Editing a nanobody against ORF066

The starting design was a nanobody that lay side-on against its target, ORF066, with its CDR3 loop running along a target strand and reaching across to nearby helices. No experimental measurements were used, so all structures and binding effects here are computational predictions.

Target sequence: MTPEQTNALTLIYYYLRQEAADDYETYEHATIKKDGNVEMIEISREQHLEEAMKWAVQEIEKQFKLVPEPNKPTIERN

Starting design, numbered sequentially rather than by an antibody scheme: QVQLQESGGGLVQAGGSLRLSCAASGRRVILFAMGWFRQAPGKEREFVATVNGIGGSEVYADFVKGRFTLSRDNAKNMVYLQMNSLKPEDTAVYYCGASRFFDPDTLFYYAIYWGQGTQVTVSS

Predicted starting complex, target first:
Amino acid sequence: MTPEQTNALTLIYYYLRQEAADDYETYEHATIKKDGNVEMIEISREQHLEEAMKWAVQEIEKQFKLVPEPNKPTIERN
Amino acid sequence: QVQLQESGGGLVQAGGSLRLSCAASGRRVILFAMGWFRQAPGKEREFVATVNGIGGSEVYADFVKGRFTLSRDNAKNMVYLQMNSLKPEDTAVYYCGASRFFDPDTLFYYAIYWGQGTQVTVSS
């Protein structure tokens, strides 16, 4: 496993553990608009957890080059 | 959960330099993206610079044009903003922000926390 892959797994693991242990009802997210100004977005814990899981799956797929196909055969013929 | 305290603001002449500091504390704060933002009176808060957690890349707002440098000392849980060639337009309250994750491709901050701010005033 490369140092980059190890770092990614470490961040995903600790981030998800923290999210599971949180007891907040809402979260503040932020985005940078095109003019450079900050836009604050308050979202529910349910929506925040959904975004966290999506981020974690995408990061795993990117770092380990996984194929996100649930019906794709596990063994491909050469 | 995350506590942020800015320092290093003050009054400086145009062309001068200041170094802002942000002390961060909290569970696993070393993994957080840390950044600087600013807000002038009557204006919205605007992005200045951000660095992701361990080994992350830095992102700067366009107006910085190499005048400011973000640095991070993980051993002390400190983030610094070295501001050089200061202009009167840089006058603002500067805020430290910490986020569980910052996506530089979308400019999105997940679960951001703010400090109290430090005043920077640049006189002509």
């Amino acid at each position: 496993m490369t140092p980059e892959q190890t770092n990614a797994l470490t961040l995903i693991y600790y981030y998800l553990r923290q999210e599971a242990a949180d007891d907040y009802e809402t979260y503040e997210h932020a985005t940078i608009k095109k003019d450079g100004n900050v836009e604050m977005i308050e979202i529910s814990r349910e929506q925040h957890l959904e975004e966290a899981m999506k981020w974690a799956v995408q990061e795993i797929e990117k770092q380990f080059k996984l194929v996100p196909e649930p019906n794709k055969p596990t063994i491909e013929r050469n | 959960q995350v506590q942020l305290q800015e320092s290093g603001g003050g009054l400086v002449q145009a062309g001068g330099s200041l170094r802002l500091s942000c002390a961060a504390s909290g569970r696993r704060v070393i993994l957080f993206a840390m950044g600087w933002f600013r807000q002038a009176p009557g204006k919205e808060r605007e992005f200045v610079a951000t660095v992701n957690g361990i080994g992350g890349s830095e992102v700067y707002a366009d107006f910085v044009k190499g005048r400011f440098t973000l640095s991070r000392d993980n051993a002390k849980n400190m983030v610094y903003l070295q501001m050089n060639s200061l202009k009167p337009e840089d006058t603002a309250v500067y805020y430290c922000g910490a986020s569980r994750f910052f996506d530089p491709d979308t400019l999105f901050y997940y679960a951001i926390y703010w400090g109290q701010g430090t005043q920077v005033t640049v006189s002509s």

The backbone of CDR3 residues 107, 109, 111 and 112 formed hydrogen bonds with that of the target's Ile32, Ala30 and Glu28. Also in CDR3, Arg100 made salt bridges with the target's Glu19 and Asp22. CDR1 rested on the target's Leu11 and Tyr14, while the framework met the target around Lys33 to Met40. Each mutant was built from the best design so far, called the working design, and compared with it.

Consider first p.Leu107Phe in CDR3, which was predicted to leave binding about the same. Like leucine, phenylalanine lay against the target's Ile32 and kept the backbone pairing with it. An added backbone hydrogen bond to the target's Thr31 brought no evident benefit, and leucine stayed.

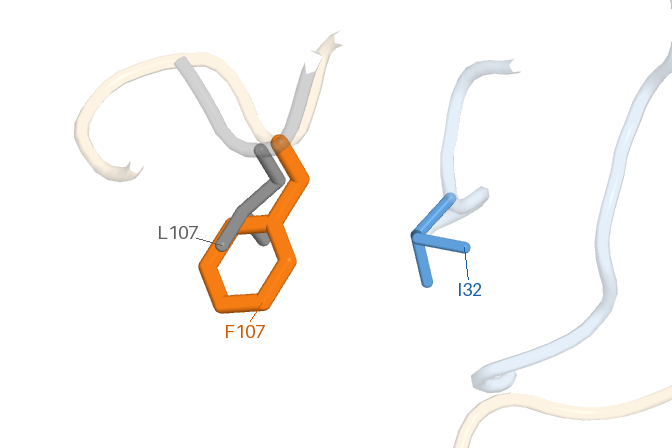
The edit p.Leu107Phe beside the target's Ile32, with the old side chain gray, the new one orange and target residues blue. These views use one predicted model apiece and draw its polar contacts as dashes; the text goes by what most predictions agree on, which may be fewer bonds.

For p.Leu107Gly, predicted affinity improved. Glycine gave up side-chain contact with the target's Ile32 but kept the backbone pairing, and the binder's Phe102 now settled against Ile32. The binder's Ile112 shifted from the target's Ala30 to Glu28, while contacts with the target's Leu11 and Thr31 were lost. Removing the side chain may have let the loop seat itself better. This mutant became the working design.

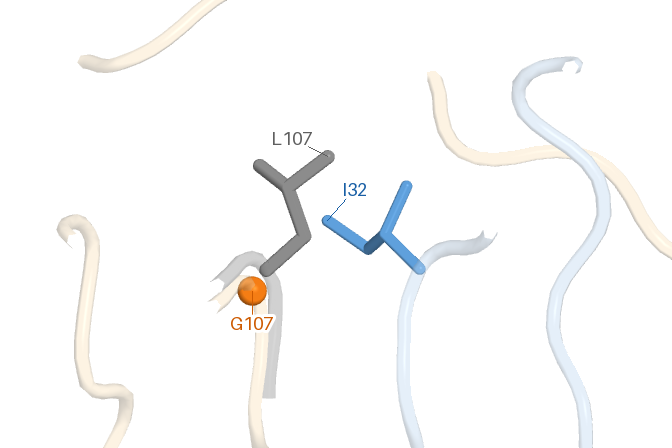
The edit p.Leu107Gly beside the target's Ile32.

When p.Phe101Tyr and p.Phe102Thr were introduced together in CDR3, modelled binding was much looser. The binder's Phe101 had touched the target's Tyr15 and Trp55, and Phe102 had covered Ile32. The mutant could not be placed reliably. Trading a ring for small, polar threonine seemed the harsher change, but this pair could not separate the two edits.

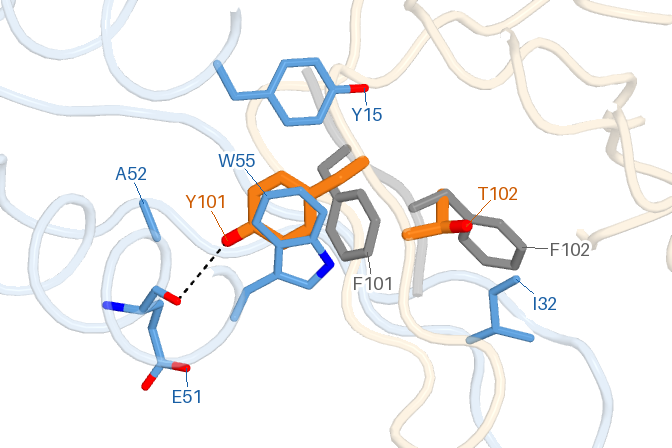
The edits p.Phe101Tyr and p.Phe102Thr with the target's Tyr15, Ile32 and Trp55.

Combining p.Ile54Leu in CDR2 with p.Tyr109Gly in CDR3 was predicted to worsen binding greatly. The binder's Ile54 had only grazed the target's Thr10, whereas Tyr109 had paired with the backbone of the target's Ala30 and covered Ala30 and Ile32. No dependable binding position emerged. Losing that ring was the likelier cause, though it was not tested alone.

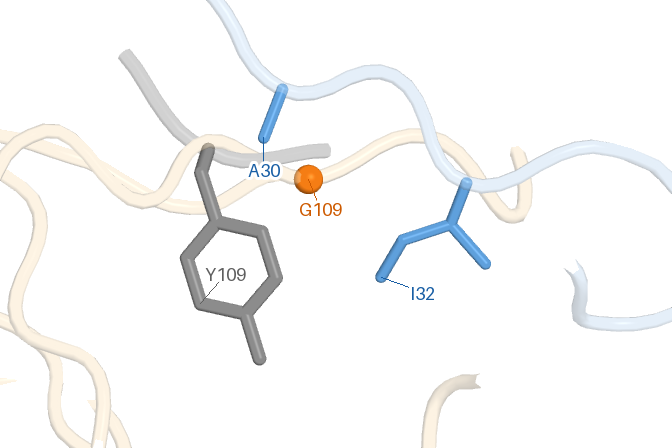
The edit p.Tyr109Gly with the target's Ala30 and Ile32.

With p.Arg28Thr in CDR1 and p.Ala111Leu in CDR3, computed affinity diminished. The binder's Arg28 had leaned on the target's Tyr14, close to the like charge of Arg17, and Ala111 had paired with the backbone of the target's Glu28. The mutant's placement was uncertain. Any relief of repulsion may have been outweighed by lost contact with Tyr14 or by leucine crowding the strand.

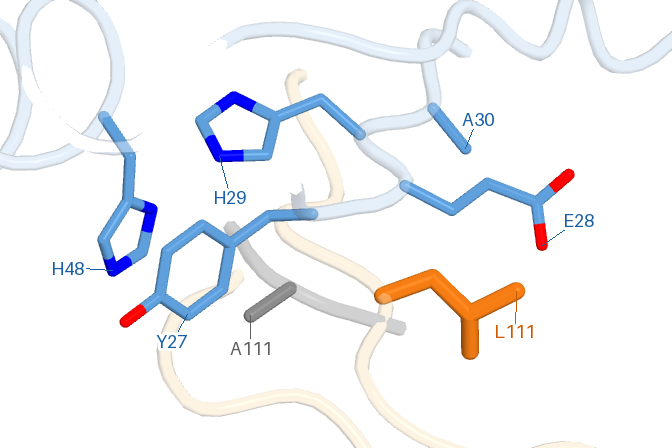
The edit p.Ala111Leu, overlaid on the earlier design's pose, with the target's Tyr27, Glu28 and His29.

Introducing p.Phe32Tyr in CDR1, p.Asn52Ile in CDR2 and p.Ile112Val in CDR3 gave far looser predicted binding. The binder's Phe32 had touched the target's Gln18, Asn52 had no lasting partner, and Ile112 had met the target's Glu28 through both backbone and side chain. Shorter valine might have filled that space less well, but without a trustworthy model of the complex no edit could be singled out.

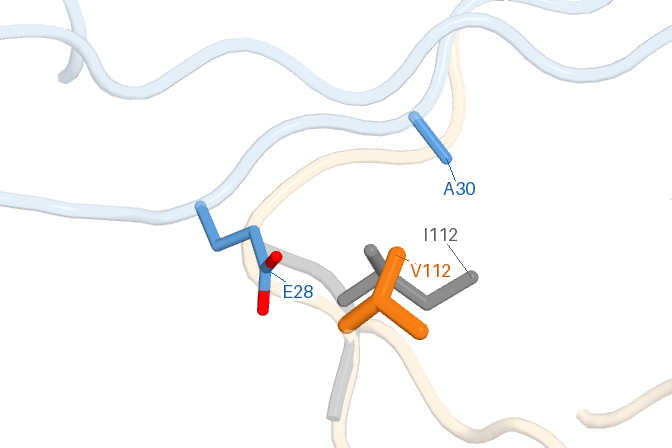
The edit p.Ile112Val with the target's Glu28 and Ala30.

The pair p.Arg28Ser in CDR1 and p.Tyr109His in CDR3 was expected to weaken binding sharply, and its position on the target was unresolved. Serine lacked arginine's reach toward the target's Tyr14. Histidine offered a smaller, more polar ring to the target's nonpolar Ala30 and Ile32. Either change could have contributed.

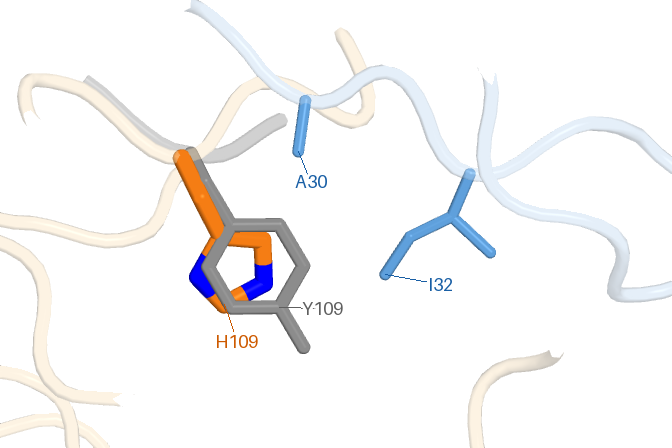
The edit p.Tyr109His with the target's Ala30 and Ile32.

For p.Phe32Tyr in CDR1 with p.Tyr109Trp and p.Ile112Val in CDR3, predicted affinity fell. Again the complex could not be modelled with confidence. Tryptophan may have been too bulky over the target's Ala30 and Ile32, which would suggest that tyrosine suited that patch in size as well as chemistry. However, the other two edits had already appeared in a mutant that fared poorly.

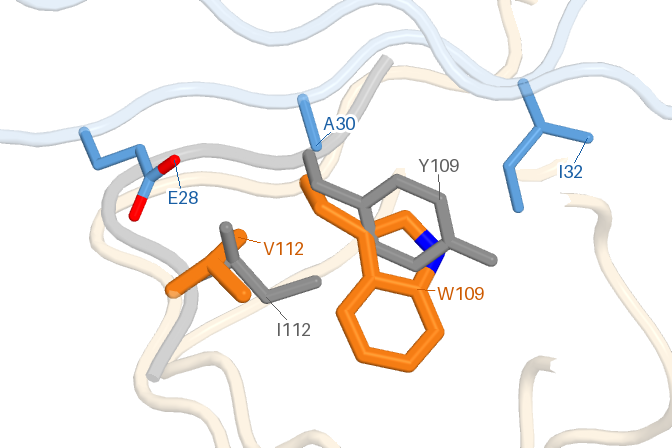
The edits p.Tyr109Trp and p.Ile112Val with the target's Glu28, Ala30 and Ile32.

When p.Tyr110Phe was introduced alone in CDR3, modelled binding loosened. Both rings sat among the target's His29, His48, Glu51 and Ala52, and the binder's Arg100 exchanged side-chain contact with the target's Tyr15 for a backbone hydrogen bond to it. These contacts did not clearly explain the loss. Since only a hydroxyl was removed, this partly polar pocket may have preferred a ring bearing a polar group.

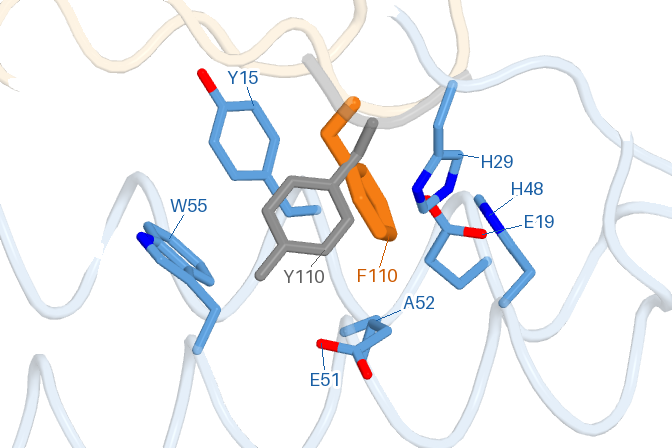
The edit p.Tyr110Phe among the target's His29, His48, Glu51 and Ala52.

Consider the CDR3 edits p.Arg100Leu, p.Phe101Tyr and p.Tyr113Val, which together were predicted to worsen binding. No reliable pose was found. Leucine could not replace arginine's salt bridges with the target's Glu19 and Asp22, and valine removed a ring that had rested on the target's Tyr24. Both losses were plausible causes, while the added hydroxyl near the target's Trp55 could not be judged.

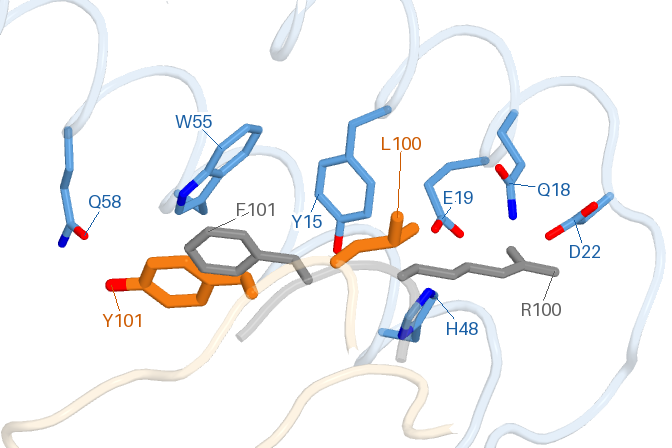
The edits p.Arg100Leu and p.Phe101Tyr with the target's Tyr15, Glu19, Asp22 and Trp55.

With p.Asp105Phe, p.Tyr110His and p.Tyr113Phe, all in CDR3, computed affinity rose. Histidine stayed in the pocket and added hydrogen bonds to the target's Tyr15 and to both the side chain and backbone of His48. The binder's Phe113 still rested on the target's Tyr24, position 105 had no steady partner before or after, and Ala111 lost its backbone pairing with the target's Glu28. Histidine's polar ring was the most visible explanation, although it was not isolated. All three edits entered the working design.

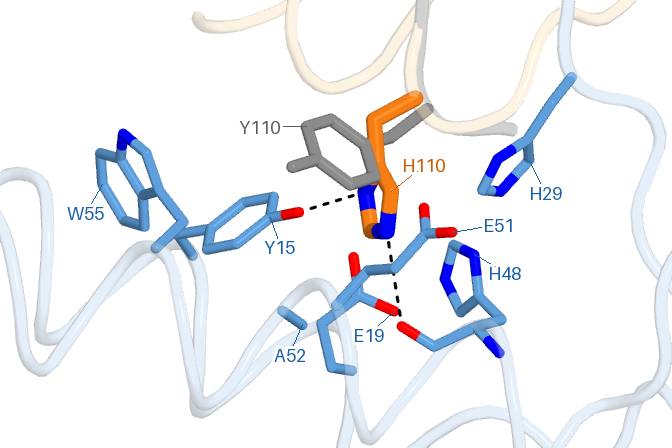
The edit p.Tyr110His among the target's Tyr15, His29, His48 and Ala52.

Introducing p.Phe102Thr by itself in CDR3 gave much looser predicted binding, with no convincing placement. Phenylalanine had covered the target's Ile32, and threonine was probably too short and polar to do so. This edit could therefore have accounted for the earlier loss when it accompanied p.Phe101Tyr.

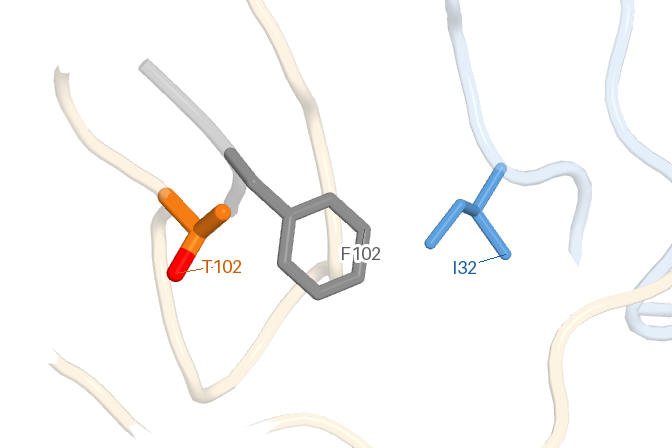
The edit p.Phe102Thr beside the target's Ile32.

Together, p.Phe32Tyr in CDR1 and p.Phe108Tyr in CDR3 were predicted to improve binding. The binder's Tyr108 kept its ring against the target's His29 and gained hydrogen bonds to His29 and Glu51, and the binder's His110 now touched Glu51 too. Position 32 went from no steady contact to brushing the target's Gln18. The hydroxyl at 108 probably mattered more, since it found polar partners that phenylalanine could not use. Both edits were carried into the working design.

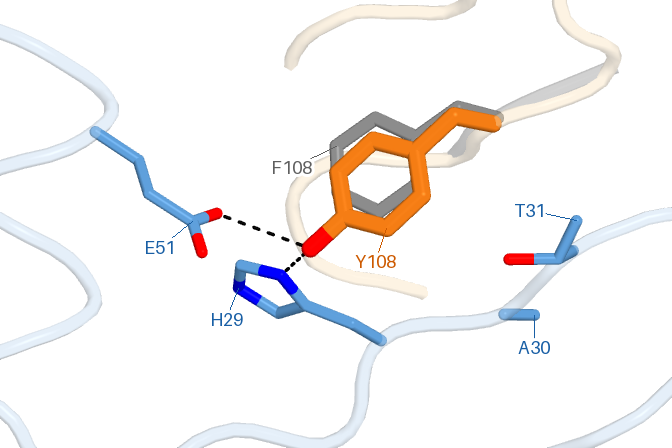
The edit p.Phe108Tyr with the target's His29 and Glu51.

For p.Ala111Pro in CDR3, predicted affinity dropped steeply. Alanine's backbone had been hydrogen bonded to the target's His29, and the mutant had no well-defined pose. Proline lacks a backbone amide hydrogen and restricts the chain's shape, so it probably disrupted the stretch that lay along the target strand.

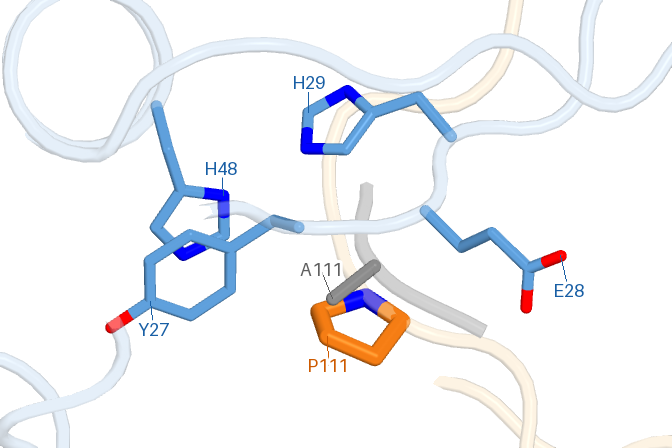
The edit p.Ala111Pro with the target's Tyr27, Glu28 and His29.

When p.Phe101Asn was introduced in CDR3, modelled binding held about steady. Asparagine kept contact with the target's Trp55 and also touched Tyr15, suggesting that this position did not need an aromatic ring. The working design kept phenylalanine.

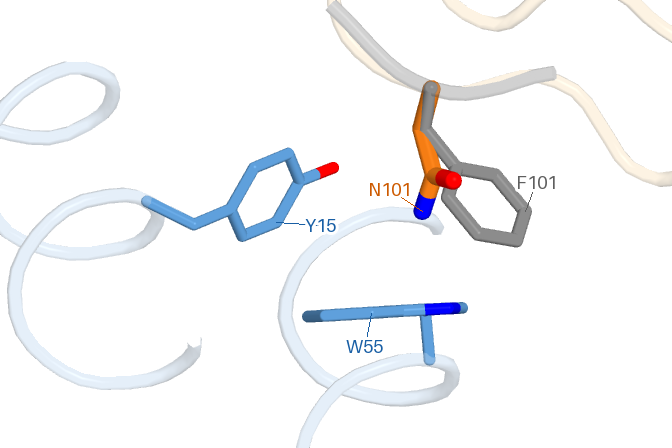
The edit p.Phe101Asn with the target's Tyr15 and Trp55.

At the same position, p.Phe101Tyr was predicted to leave binding essentially unchanged. Tyrosine lay against the target's Trp55 and added a hydrogen bond to it, perhaps worth little more than the bonds to water it replaced. The edit was not kept, but its neutrality pointed to the accompanying edits in the earlier mutants that contained it.

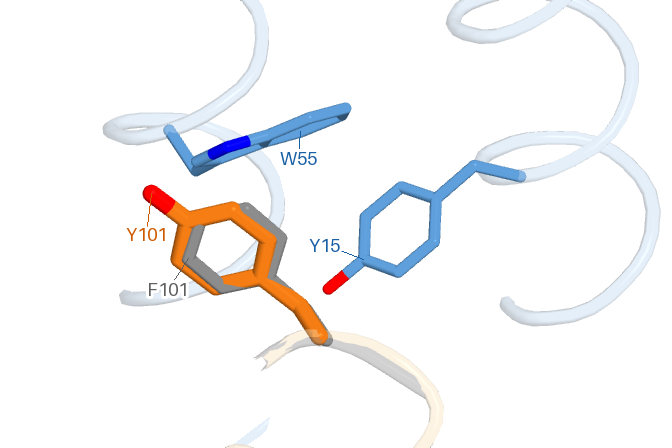
The edit p.Phe101Tyr with the target's Tyr15 and Trp55.

With p.Arg28Ala in CDR1 and p.Tyr108Phe in CDR3, computed affinity declined. Alanine escaped the target's Arg17 but left Tyr14, touching Gln18 instead. Phenylalanine stayed against the target's His29 without the hydrogen bonds to His29 and Glu51. The binder's Ala111 also lost its bond to His29, while Tyr32 gained one to the target's Gln18. This fitted a useful hydroxyl at 108, though losing arginine could also have mattered.

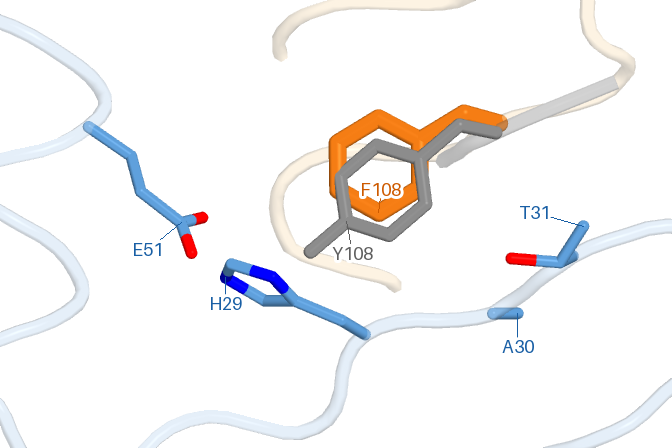
The edit p.Tyr108Phe with the target's His29 and Glu51.

Introducing p.Arg27Ser in CDR1 with p.Gly107Phe and p.Ile112Leu in CDR3 made predicted binding far looser. Serine lost a faint contact with the target's Gln18, and leucine's side chain lay on the target's Ala30 instead of Glu28. The new Phe107 bonded to the target's Thr31 and covered Ile32, which the binder's Phe102 no longer touched. The binder's Phe113 left the target's Tyr24, and Trp114 lost a hydrogen bond to the target's Glu28. Bulk at 107 may have reversed the seating that glycine allowed, but the other edits could have shared responsibility.

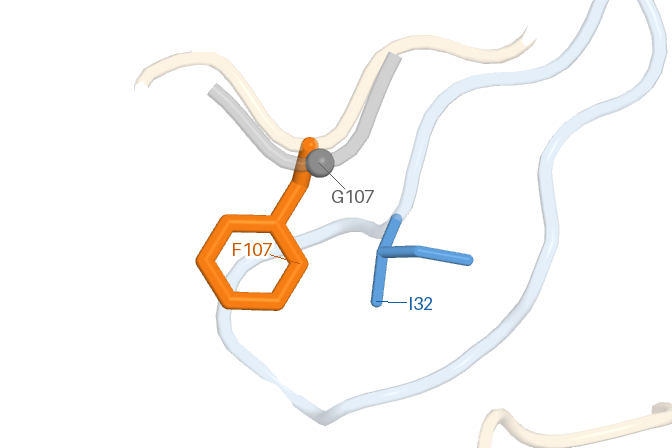
The edit p.Gly107Phe beside the target's Ile32.

The CDR3 edits p.Arg100Asp, p.Gly107Leu and p.Phe113Ile were expected to worsen binding greatly. Aspartate touched the target's Tyr15 but lost the salt bridges to Glu19 and Asp22, placing a negative charge near Glu19 instead. Leucine returned to the target's Ile32, isoleucine lost the target's Tyr24, and the binder's His110 drew away from the target's Glu51 and Ala52. Charge reversal was a likely contributor, although leucine had already proved less favorable than glycine.

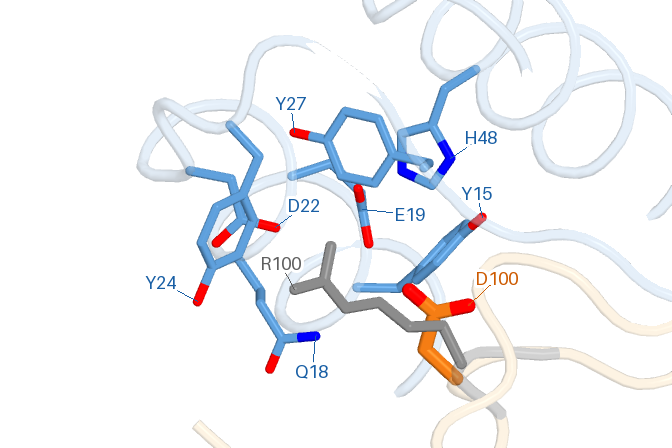
The edit p.Arg100Asp with the target's Tyr15, Glu19 and Asp22.

The best design overall carried p.Phe32Tyr, p.Asp105Phe, p.Leu107Gly, p.Phe108Tyr, p.Tyr110His and p.Tyr113Phe. It was predicted to bind far better than the starting design, and its interface was modelled with confidence.

Final design: QVQLQESGGGLVQAGGSLRLSCAASGRRVILYAMGWFRQAPGKEREFVATVNGIGGSEVYADFVKGRFTLSRDNAKNMVYLQMNSLKPEDTAVYYCGASRFFDPFTGYYHAIFWGQGTQVTVSS

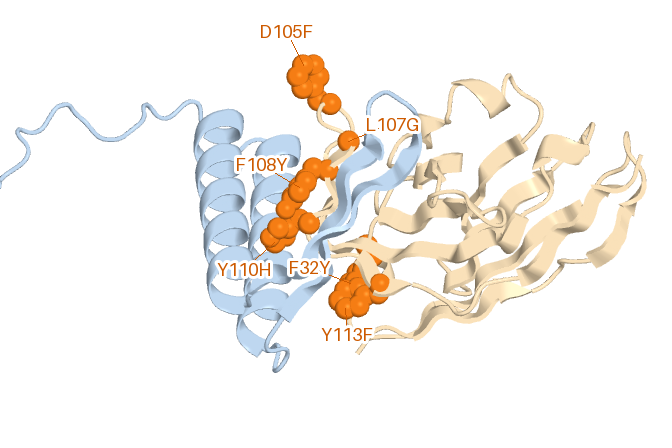
The whole final complex, with the target pale blue, the binder pale orange and side chains that differ from the start as orange spheres.

The predictions favored a binder whose CDR3 backbone followed the target strand from Glu28 to Ile32, with glycine at binder position 107 and phenylalanine at 102 covering Ile32. They favored rings with polar groups at 108 and 110, where tyrosine and histidine reached the target's His29, Glu51, Tyr15 and His48. On the evidence of combined edits, they also supported arginine at 100 against the target's Glu19 and Asp22, tyrosine at 109 over Ala30 and Ile32, and an aromatic ring at 113 against Tyr24. Position 101 tolerated both aromatic and small polar side chains. The framework's Phe37, Glu44, Arg45, Phe47 and Trp114 stayed at the interface but were never varied. The changes to avoid, by these predictions, were proline at 111, threonine at 102, a purely nonpolar ring at 110, renewed bulk at 107 and, probably, loss of the positive charge at 100.